Researcher: The target is the molybdopterin synthase sulfur carrier subunit from Chloroflexota, or possibly one domain of it: MQIRAYATLRDIMGRSTIEMAVGAGTTAGQVLARLSAGHPGLREKLWDADGQLTGFVTVLLNGRALEYLNGLDTLVADDDTMSLFPPVGGG

The starting binder is a nanobody, numbered sequentially along its chain: QVQLVESGGGPVEAGGSLRLSCAASGRTSYIKSMAWFRQAPGKEREFLSVLRWRDGRTSIADSVKGRFTMSRDPAKITVYLQMNGLKPEDTAVYYCAAMPVPFKGGPIVPEDFLDWGQGTQVTVSS

Here is the predicted structure of the unmutated complex.
Amino acid sequence: MQIRAYATLRDIMGRSTIEMAVGAGTTAGQVLARLSAGHPGLREKLWDADGQLTGFVTVLLNGRALEYLNGLDTLVADDDTMSLFPPVGGG
Amino acid sequence: QVQLVESGGGPVEAGGSLRLSCAASGRTSYIKSMAWFRQAPGKEREFLSVLRWRDGRTSIADSVKGRFTMSRDPAKITVYLQMNGLKPEDTAVYYCAAMPVPFKGGPIVPEDFLDWGQGTQVTVSS
């Protein structure tokens, strides 16, 4: 699958696009955990102290936010695209 | 952060048994799954077992099913790996690992885990 990082997340991940192979039964939560393990600066932006998503990073799967799917339990496939956006600037 | 400390490794004769422990400390509410892996010299880390923290449900790799069992003590925030019928090919460093998501029956790879212990050596003599 393809993971796209936007805005300041490109700096944290060191690139705008990552290719990741996933097997059948892989979830969005596992993908995000794997990204966090490979990119330490991402861990604290994604996960709160209880291991839940902070909501600071918007996560889309094929253009749809995870909360409109099955959240972290959403199944992913190798042809999916996940997009990560930083917090909406309030100013 | 989360700290994981393995213990209970050591030398054992073939056919013998060992029980490994992994105690978690620090931000332990972060932990949703804990797993055991092992790494023999010159090999990649091999998945052995995973436990889902919320309900204690486990999954065991086929290669050790029937010989290895994973369990937990939720009061001590500790997981165990009971290893029976040990063989020389079980010789490896055994690692405990944790991730912030519950496992869901899909593939489990080392890259899913954010926190790792330092490992404990198990040596099985013939």
């Amino acid at each position: 699958m393809q993971i796209r990082a936007y805005a300041t997340l490109r700096d944290i991940m060191g690139r705008s696009t990552i290719e990741m192979a996933v097997g059948a039964g892989t979830t969005a939560g596992q993908v995000l955990a794997r990204l966090s393990a490979g990119h330490p600066g991402l861990r604290e932006k994604l996960w709160d102290a209880d291991g839940q998503l902070t909501g600071f990073v918007t996560v889309l799967l094929n253009g749809r936010a995870l909360e409109y799917l099955n959240g972290l339990d959403t199944l992913v496939a190798d042809d999916d695209t996940m997009s990560l956006f930083p917090p909406v600037g309030g100013g | 952060q989360v700290q994981l400390v393995e213990s209970g490794g050591g030398p054992v004769e073939a056919g013998g048994s060992l029980r490994l422990s992994c105690a978690a400390s620090g931000r332990t509410s972060y932990i949703k799954s804990m797993a055991w892996f092992r790494q023999a010299p010159g090999k990649e880390r091999e998945f052995l077992s995973v436990l889902r923290w919320r309900d204690g449900r486990t999954s065991i790799a086929d290669s050790v099913k029937g010989r290895f069992t994973m369990s937990r003590d939720p009061a001590k925030i500790t997981v165990y790996l009971q290893m029976n019928g040990l063989k020389p090919e079980d010789t490896a460093v055994y690692y405990c690992a944790a991730m912030p998501v519950p496992f869901k029956g899909g593939p489990i790879v080392p890259e899913d885990f954010l926190d790792w212990g330092q490992g404990t050596q198990v040596t099985v003599s013939s």

Where does it sit?

Modeller: It covers the target's helical residues Q30, A33, R34 and R43 and nearby loops bearing T27, W47, D50 and D73. The binder's CDR1 lies near D50, while CDR3 spans most of the rest. All structures and binding effects here are computed estimates awaiting experimental confirmation.

Researcher: What is the expected outcome of the replacement K104R in CDR3?

Modeller: Binding is likely comparable, so the starting design remains the current lead. Lysine and arginine both rest against the target's T27 and form a salt bridge with D73, so either long, positive side chain seems to serve.

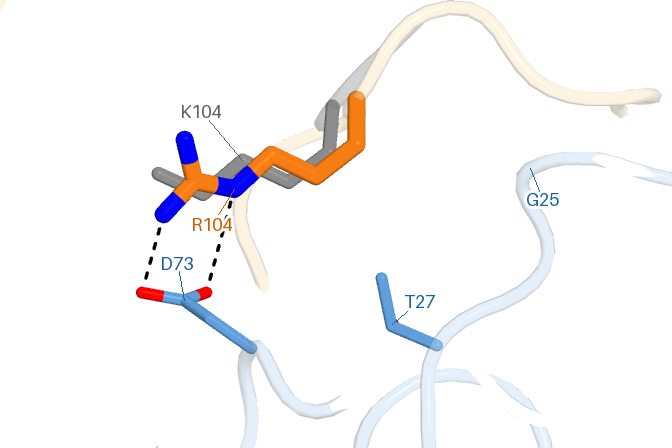
K104R is shown near target G25, T27 and D73, with the old side chain gray, the new one orange and target residues blue. The close-ups each come from a single predicted structure, whose polar contacts are dashed; only those that persist from model to model count as bonds in the text.

Researcher: Does V101E in CDR3 improve affinity?

Modeller: No, predicted affinity drops sharply. The valine nestles against the target's G29, Q30 and W47, whereas the variant cannot be placed reliably. Burying a charge in this largely nonpolar spot is probably costly.

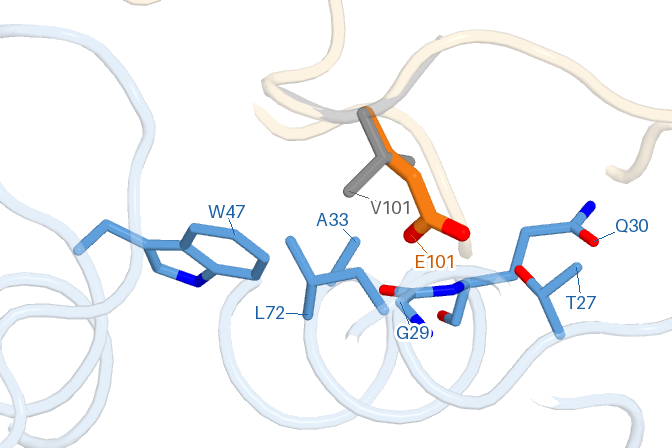
V101E is laid onto the earlier design's pose, near target G29, Q30 and W47.

Researcher: Which way do Y30R in CDR1 and P107R in CDR3 push binding?

Modeller: Upward, by prediction, and this becomes the current lead. Y30 hydrogen-bonds to the target's R43. R30 instead bonds to the D48 backbone and leans on D50, though it brings a like charge near R43. R107 only grazes the target, giving up proline's contact with G23 and backbone bond to Q30. Elsewhere, the binder's R27 gains a salt bridge to D50 while K104 loses its bridge to D73. Extra positive charge may suit the acidic loop, but neither replacement can be credited alone.

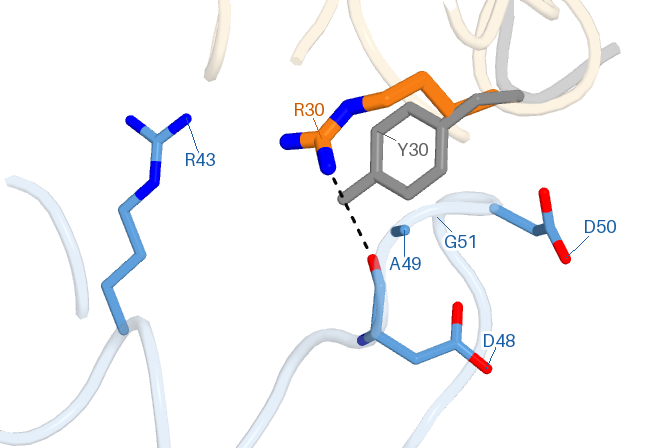
Y30R is shown near target R43, D48 and D50, with the old binder laid onto the new pose.

Researcher: Are R107Y and L114F, both in CDR3, favourable?

Modeller: No, they are predicted to be strongly unfavourable. Y107 touches the target's G23 and makes backbone bonds to A24 and Q30. F114 keeps leucine's contacts with A33 and W47 but lacks its backbone bond to R43. The binder's R30 also loses D48, and V101 loses L72. The rings may shift the loop, though the contacts do not clearly explain so large a drop.

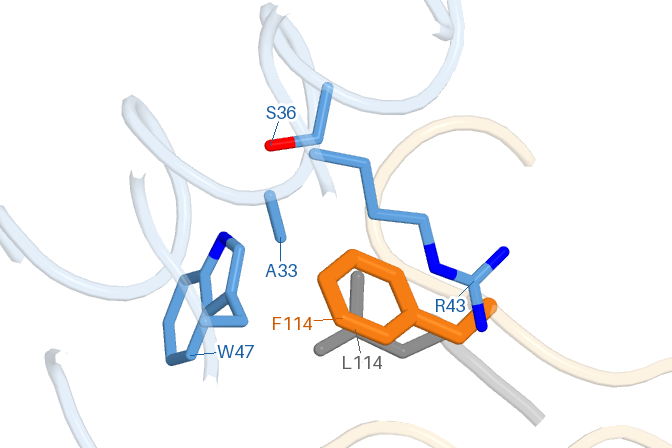
L114F is shown with target A33, S36, R43 and W47.

Researcher: What should we expect from G106V with D112E in CDR3?

Modeller: Binding is likely much impaired, so the lead stands. G106 skims the target's A24 and G25, while valine makes no lasting contact. E112 keeps aspartate's hydrogen bond to Q30 and salt bridge to R34. However, the binder's R27 loses its bridge to D50, and contacts with L72 and D73 disappear. Either the lost glycine flexibility or the longer acid could be displacing the binder.

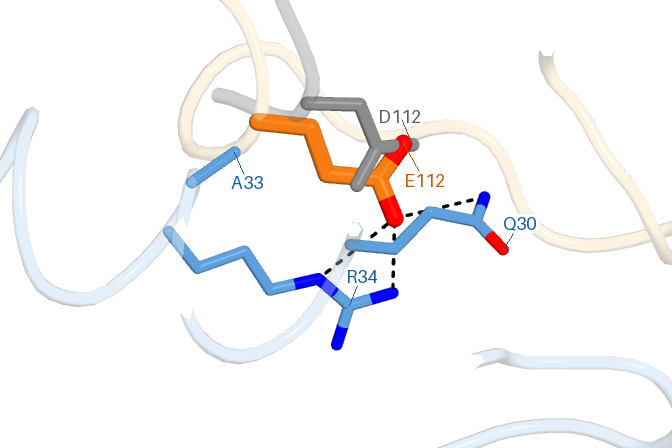
D112E is shown with target Q30, A33 and R34.

Researcher: Does affinity rise with S29G in CDR1 and R107G in CDR3?

Modeller: No, computed affinity falls steeply, and no dependable binding arrangement emerges. The serine hydroxyl that bonds to the target's D50 is removed, while R107 has little contact to lose. Glycines could loosen both loops, but their effects cannot be separated.

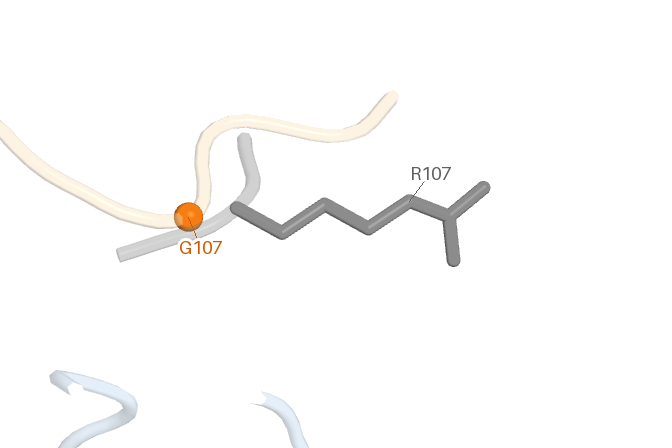
R107G is shown, with no target residue close enough to be drawn.

Researcher: In which direction does R30L move binding?

Modeller: Far downward in the prediction, with the binder's position left uncertain. R30 bonds to the target's D48 backbone and lies against D50. Leucine removes the like charge near R43, but its side chain cannot hydrogen-bond, which probably suits this polar loop poorly.

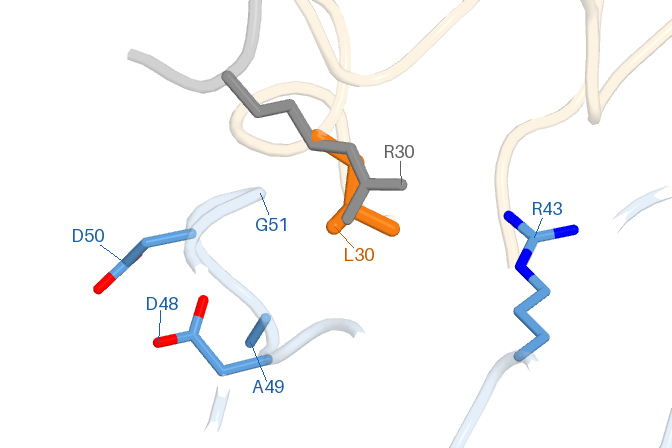
R30L is shown with target R43, D48 and D50.

Researcher: Is P102T in CDR3 a favourable change?

Modeller: Yes, it is predicted to be favourable and becomes the current lead. Proline merely rests against the target's D73, whereas threonine hydrogen-bonds to it through both backbone and side chain. Its backbone NH and hydroxyl, which proline lacks, plausibly explain the gain. The binder's K32 also forms a salt bridge with D73, and R30 is no longer close to R43, although S29 loses its bond to D50.

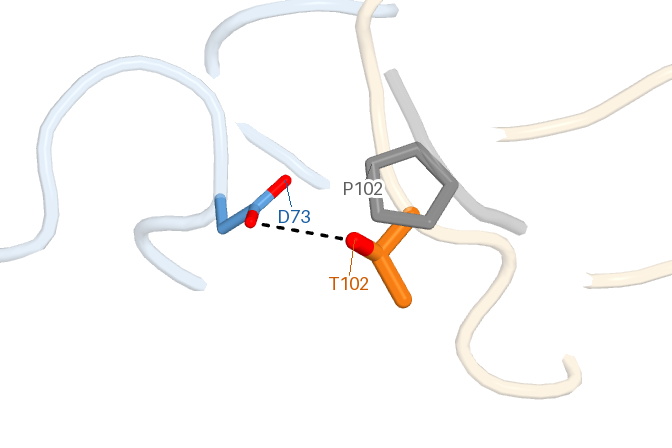
P102T is shown beside target D73.

Researcher: How is a round combining K104L and R107P expected to fare?

Modeller: Binding is likely improved, making this the current lead. K104 by now touches the target's G25, T27, D73 and L75 without a salt bridge. Leucine keeps T27 and L75, a reasonable setting for a nonpolar side chain. The restored P107 retains the backbone bonds that R107 makes to Q30 and R34 in the preceding lead, and adds contact with G23. The binder's V101 also reaches L72. Better nonpolar fit and a stiffer loop may both contribute.

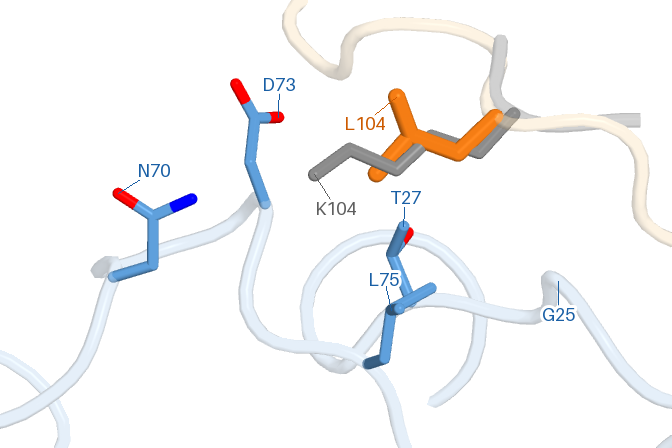
K104L is shown with target T27, D73 and L75.

Researcher: Does G105V in CDR3 increase affinity?

Modeller: No, modelled affinity drops heavily, and the complex has no trustworthy arrangement. G105 only brushes the target's A24 and G25, so lost contacts explain little. The loop may need glycine's small size or unusual backbone angles here.

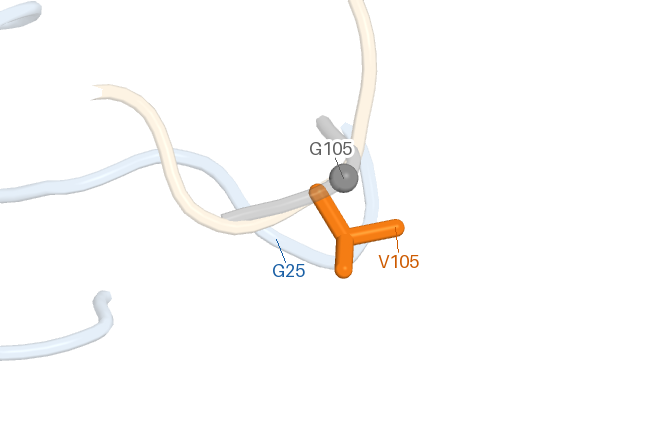
G105V is shown beside target G25.

Researcher: Where does D112S take binding?

Modeller: Steeply downward, by prediction, with no reliable placement of the binder. D112 hydrogen-bonds to the target's Q30 and pairs with R34. Serine is shorter and uncharged, so it probably cannot hold that helix in the same way.

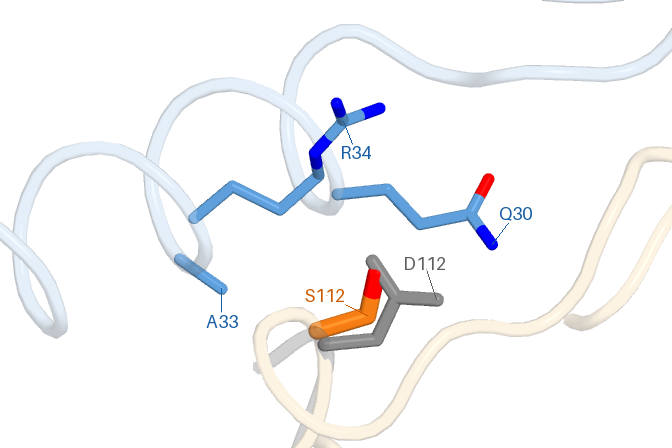
D112S is shown with target Q30, A33 and R34.

Researcher: Is R27K in CDR1 together with T102S favourable?

Modeller: No, the pair is predicted to be unfavourable. K27 keeps the salt bridge to the target's D50 but loses arginine's snug contact with it. S102 has a hydroxyl, yet loses threonine's hydrogen bonds to D73, perhaps because the methyl group helps orient it. The binder's D115 gains a bridge to R43, while R30 again approaches that like charge. The lead is unchanged.

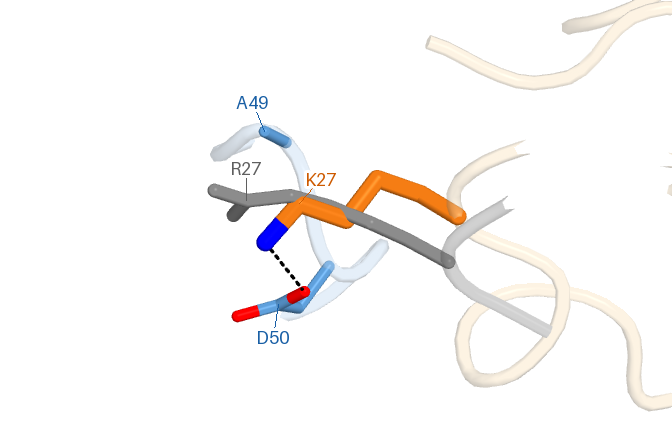
R27K is shown with target A49 and D50.

Researcher: What is the forecast for R30Y with G105D?

Modeller: Binding is likely far weaker than the current lead's. Tyrosine keeps arginine's contact with the target's D50 and adds G51, but removes a positive charge. D105 finds no stable partner, and the binder's V101 loses L72. Since valine at 105 also fares badly, losing that glycine is a plausible cause, though this round does not isolate it.

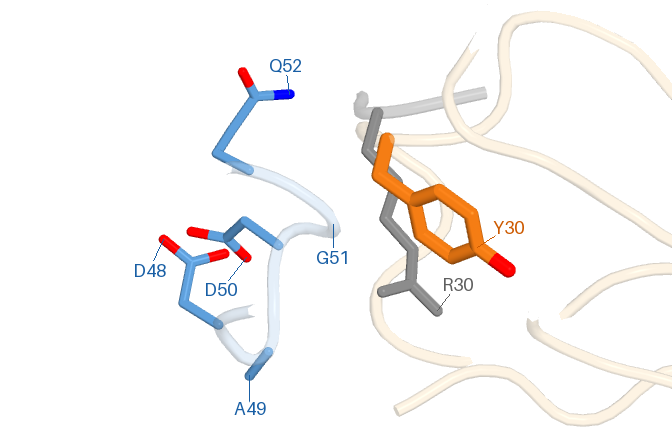
R30Y is shown with target D50 and G51.

Researcher: Do M99H and D115R in CDR3 strengthen binding?

Modeller: No, predicted affinity falls greatly. Both methionine and histidine sit at the fringe, near the target's Q30. D115 has no persistent contact in the lead, but arginine there puts a positive charge beside the target's R43. The binder's T102 also loses a hydrogen bond to D73. Repulsion may contribute, although M99H cannot be excluded.

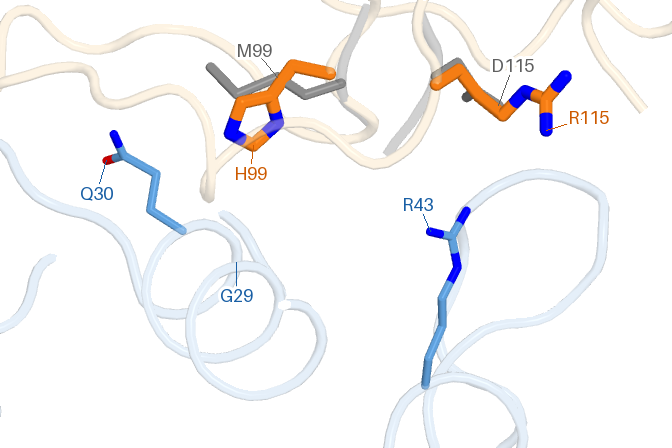
D115R and M99H are shown with target G29, Q30 and R43.

Researcher: Which way do E111S and L114V in CDR3 shift binding?

Modeller: Well downward, according to the prediction. S111 still meets the target's R34 but loses A37. L114 lies against A33, R43 and W47, with a backbone bond to R43, while valine scarcely reaches R43. Both shorter side chains appear to leave this surface poorly covered.

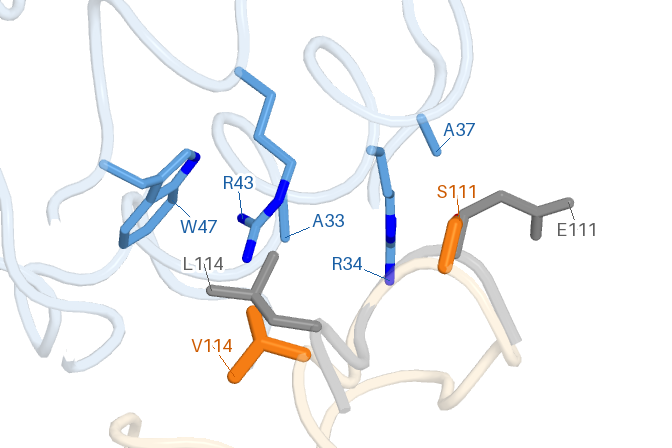
E111S and L114V are shown with target A33, R34, A37, R43 and W47.

Researcher: Is D112Y favourable?

Modeller: No, it is expected to be highly unfavourable, and the binder finds no convincing position. Tyrosine puts a bulky, neutral ring where aspartate engages the target's Q30 and R34. Together with the serine result, this suggests that the negative charge matters.

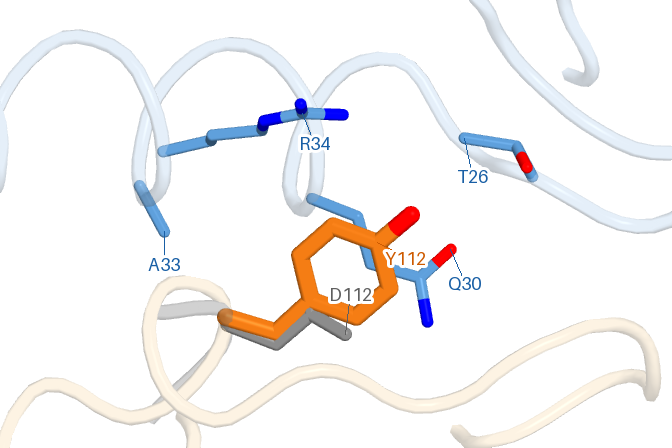
D112Y is shown with target T26, Q30, A33 and R34.

Researcher: Which design is best overall?

Modeller: The lead from the K104L and R107P round, which differs from the start by Y30R, P102T and K104L. Its predicted binding is far better than the starting design's, and its interface is modelled with confidence: QVQLVESGGGPVEAGGSLRLSCAASGRTSRIKSMAWFRQAPGKEREFLSVLRWRDGRTSIADSVKGRFTMSRDPAKITVYLQMNGLKPEDTAVYYCAAMPVTFLGGPIVPEDFLDWGQGTQVTVSS

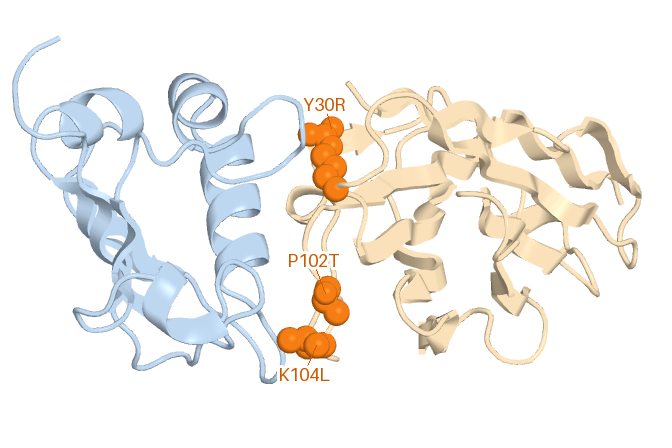
The final complex has the target in pale blue, the binder in pale orange and the side chains that differ from the start as orange spheres.

Researcher: What does this target want from a binder?

Modeller: The predictions favour a compact acid at binder position 112 for the target's Q30 and R34, and arginines at 27 and 30 beside D50. Target D73 suits threonine at 102, supported by the binder's K32. Nonpolar contacts come from the binder's V101 against T27, G29 and L72, L104 against T27 and L75, and L114 against A33 and W47. Glycine at 105 appears worth keeping, as do G106 and P107 on less direct evidence.

The predictions argue against an acid at 101, leucine at 30, valine at 105 and neutral residues at 112. From paired replacements only, they also discourage resizing L114 or placing arginine at 115, beside the target's R43.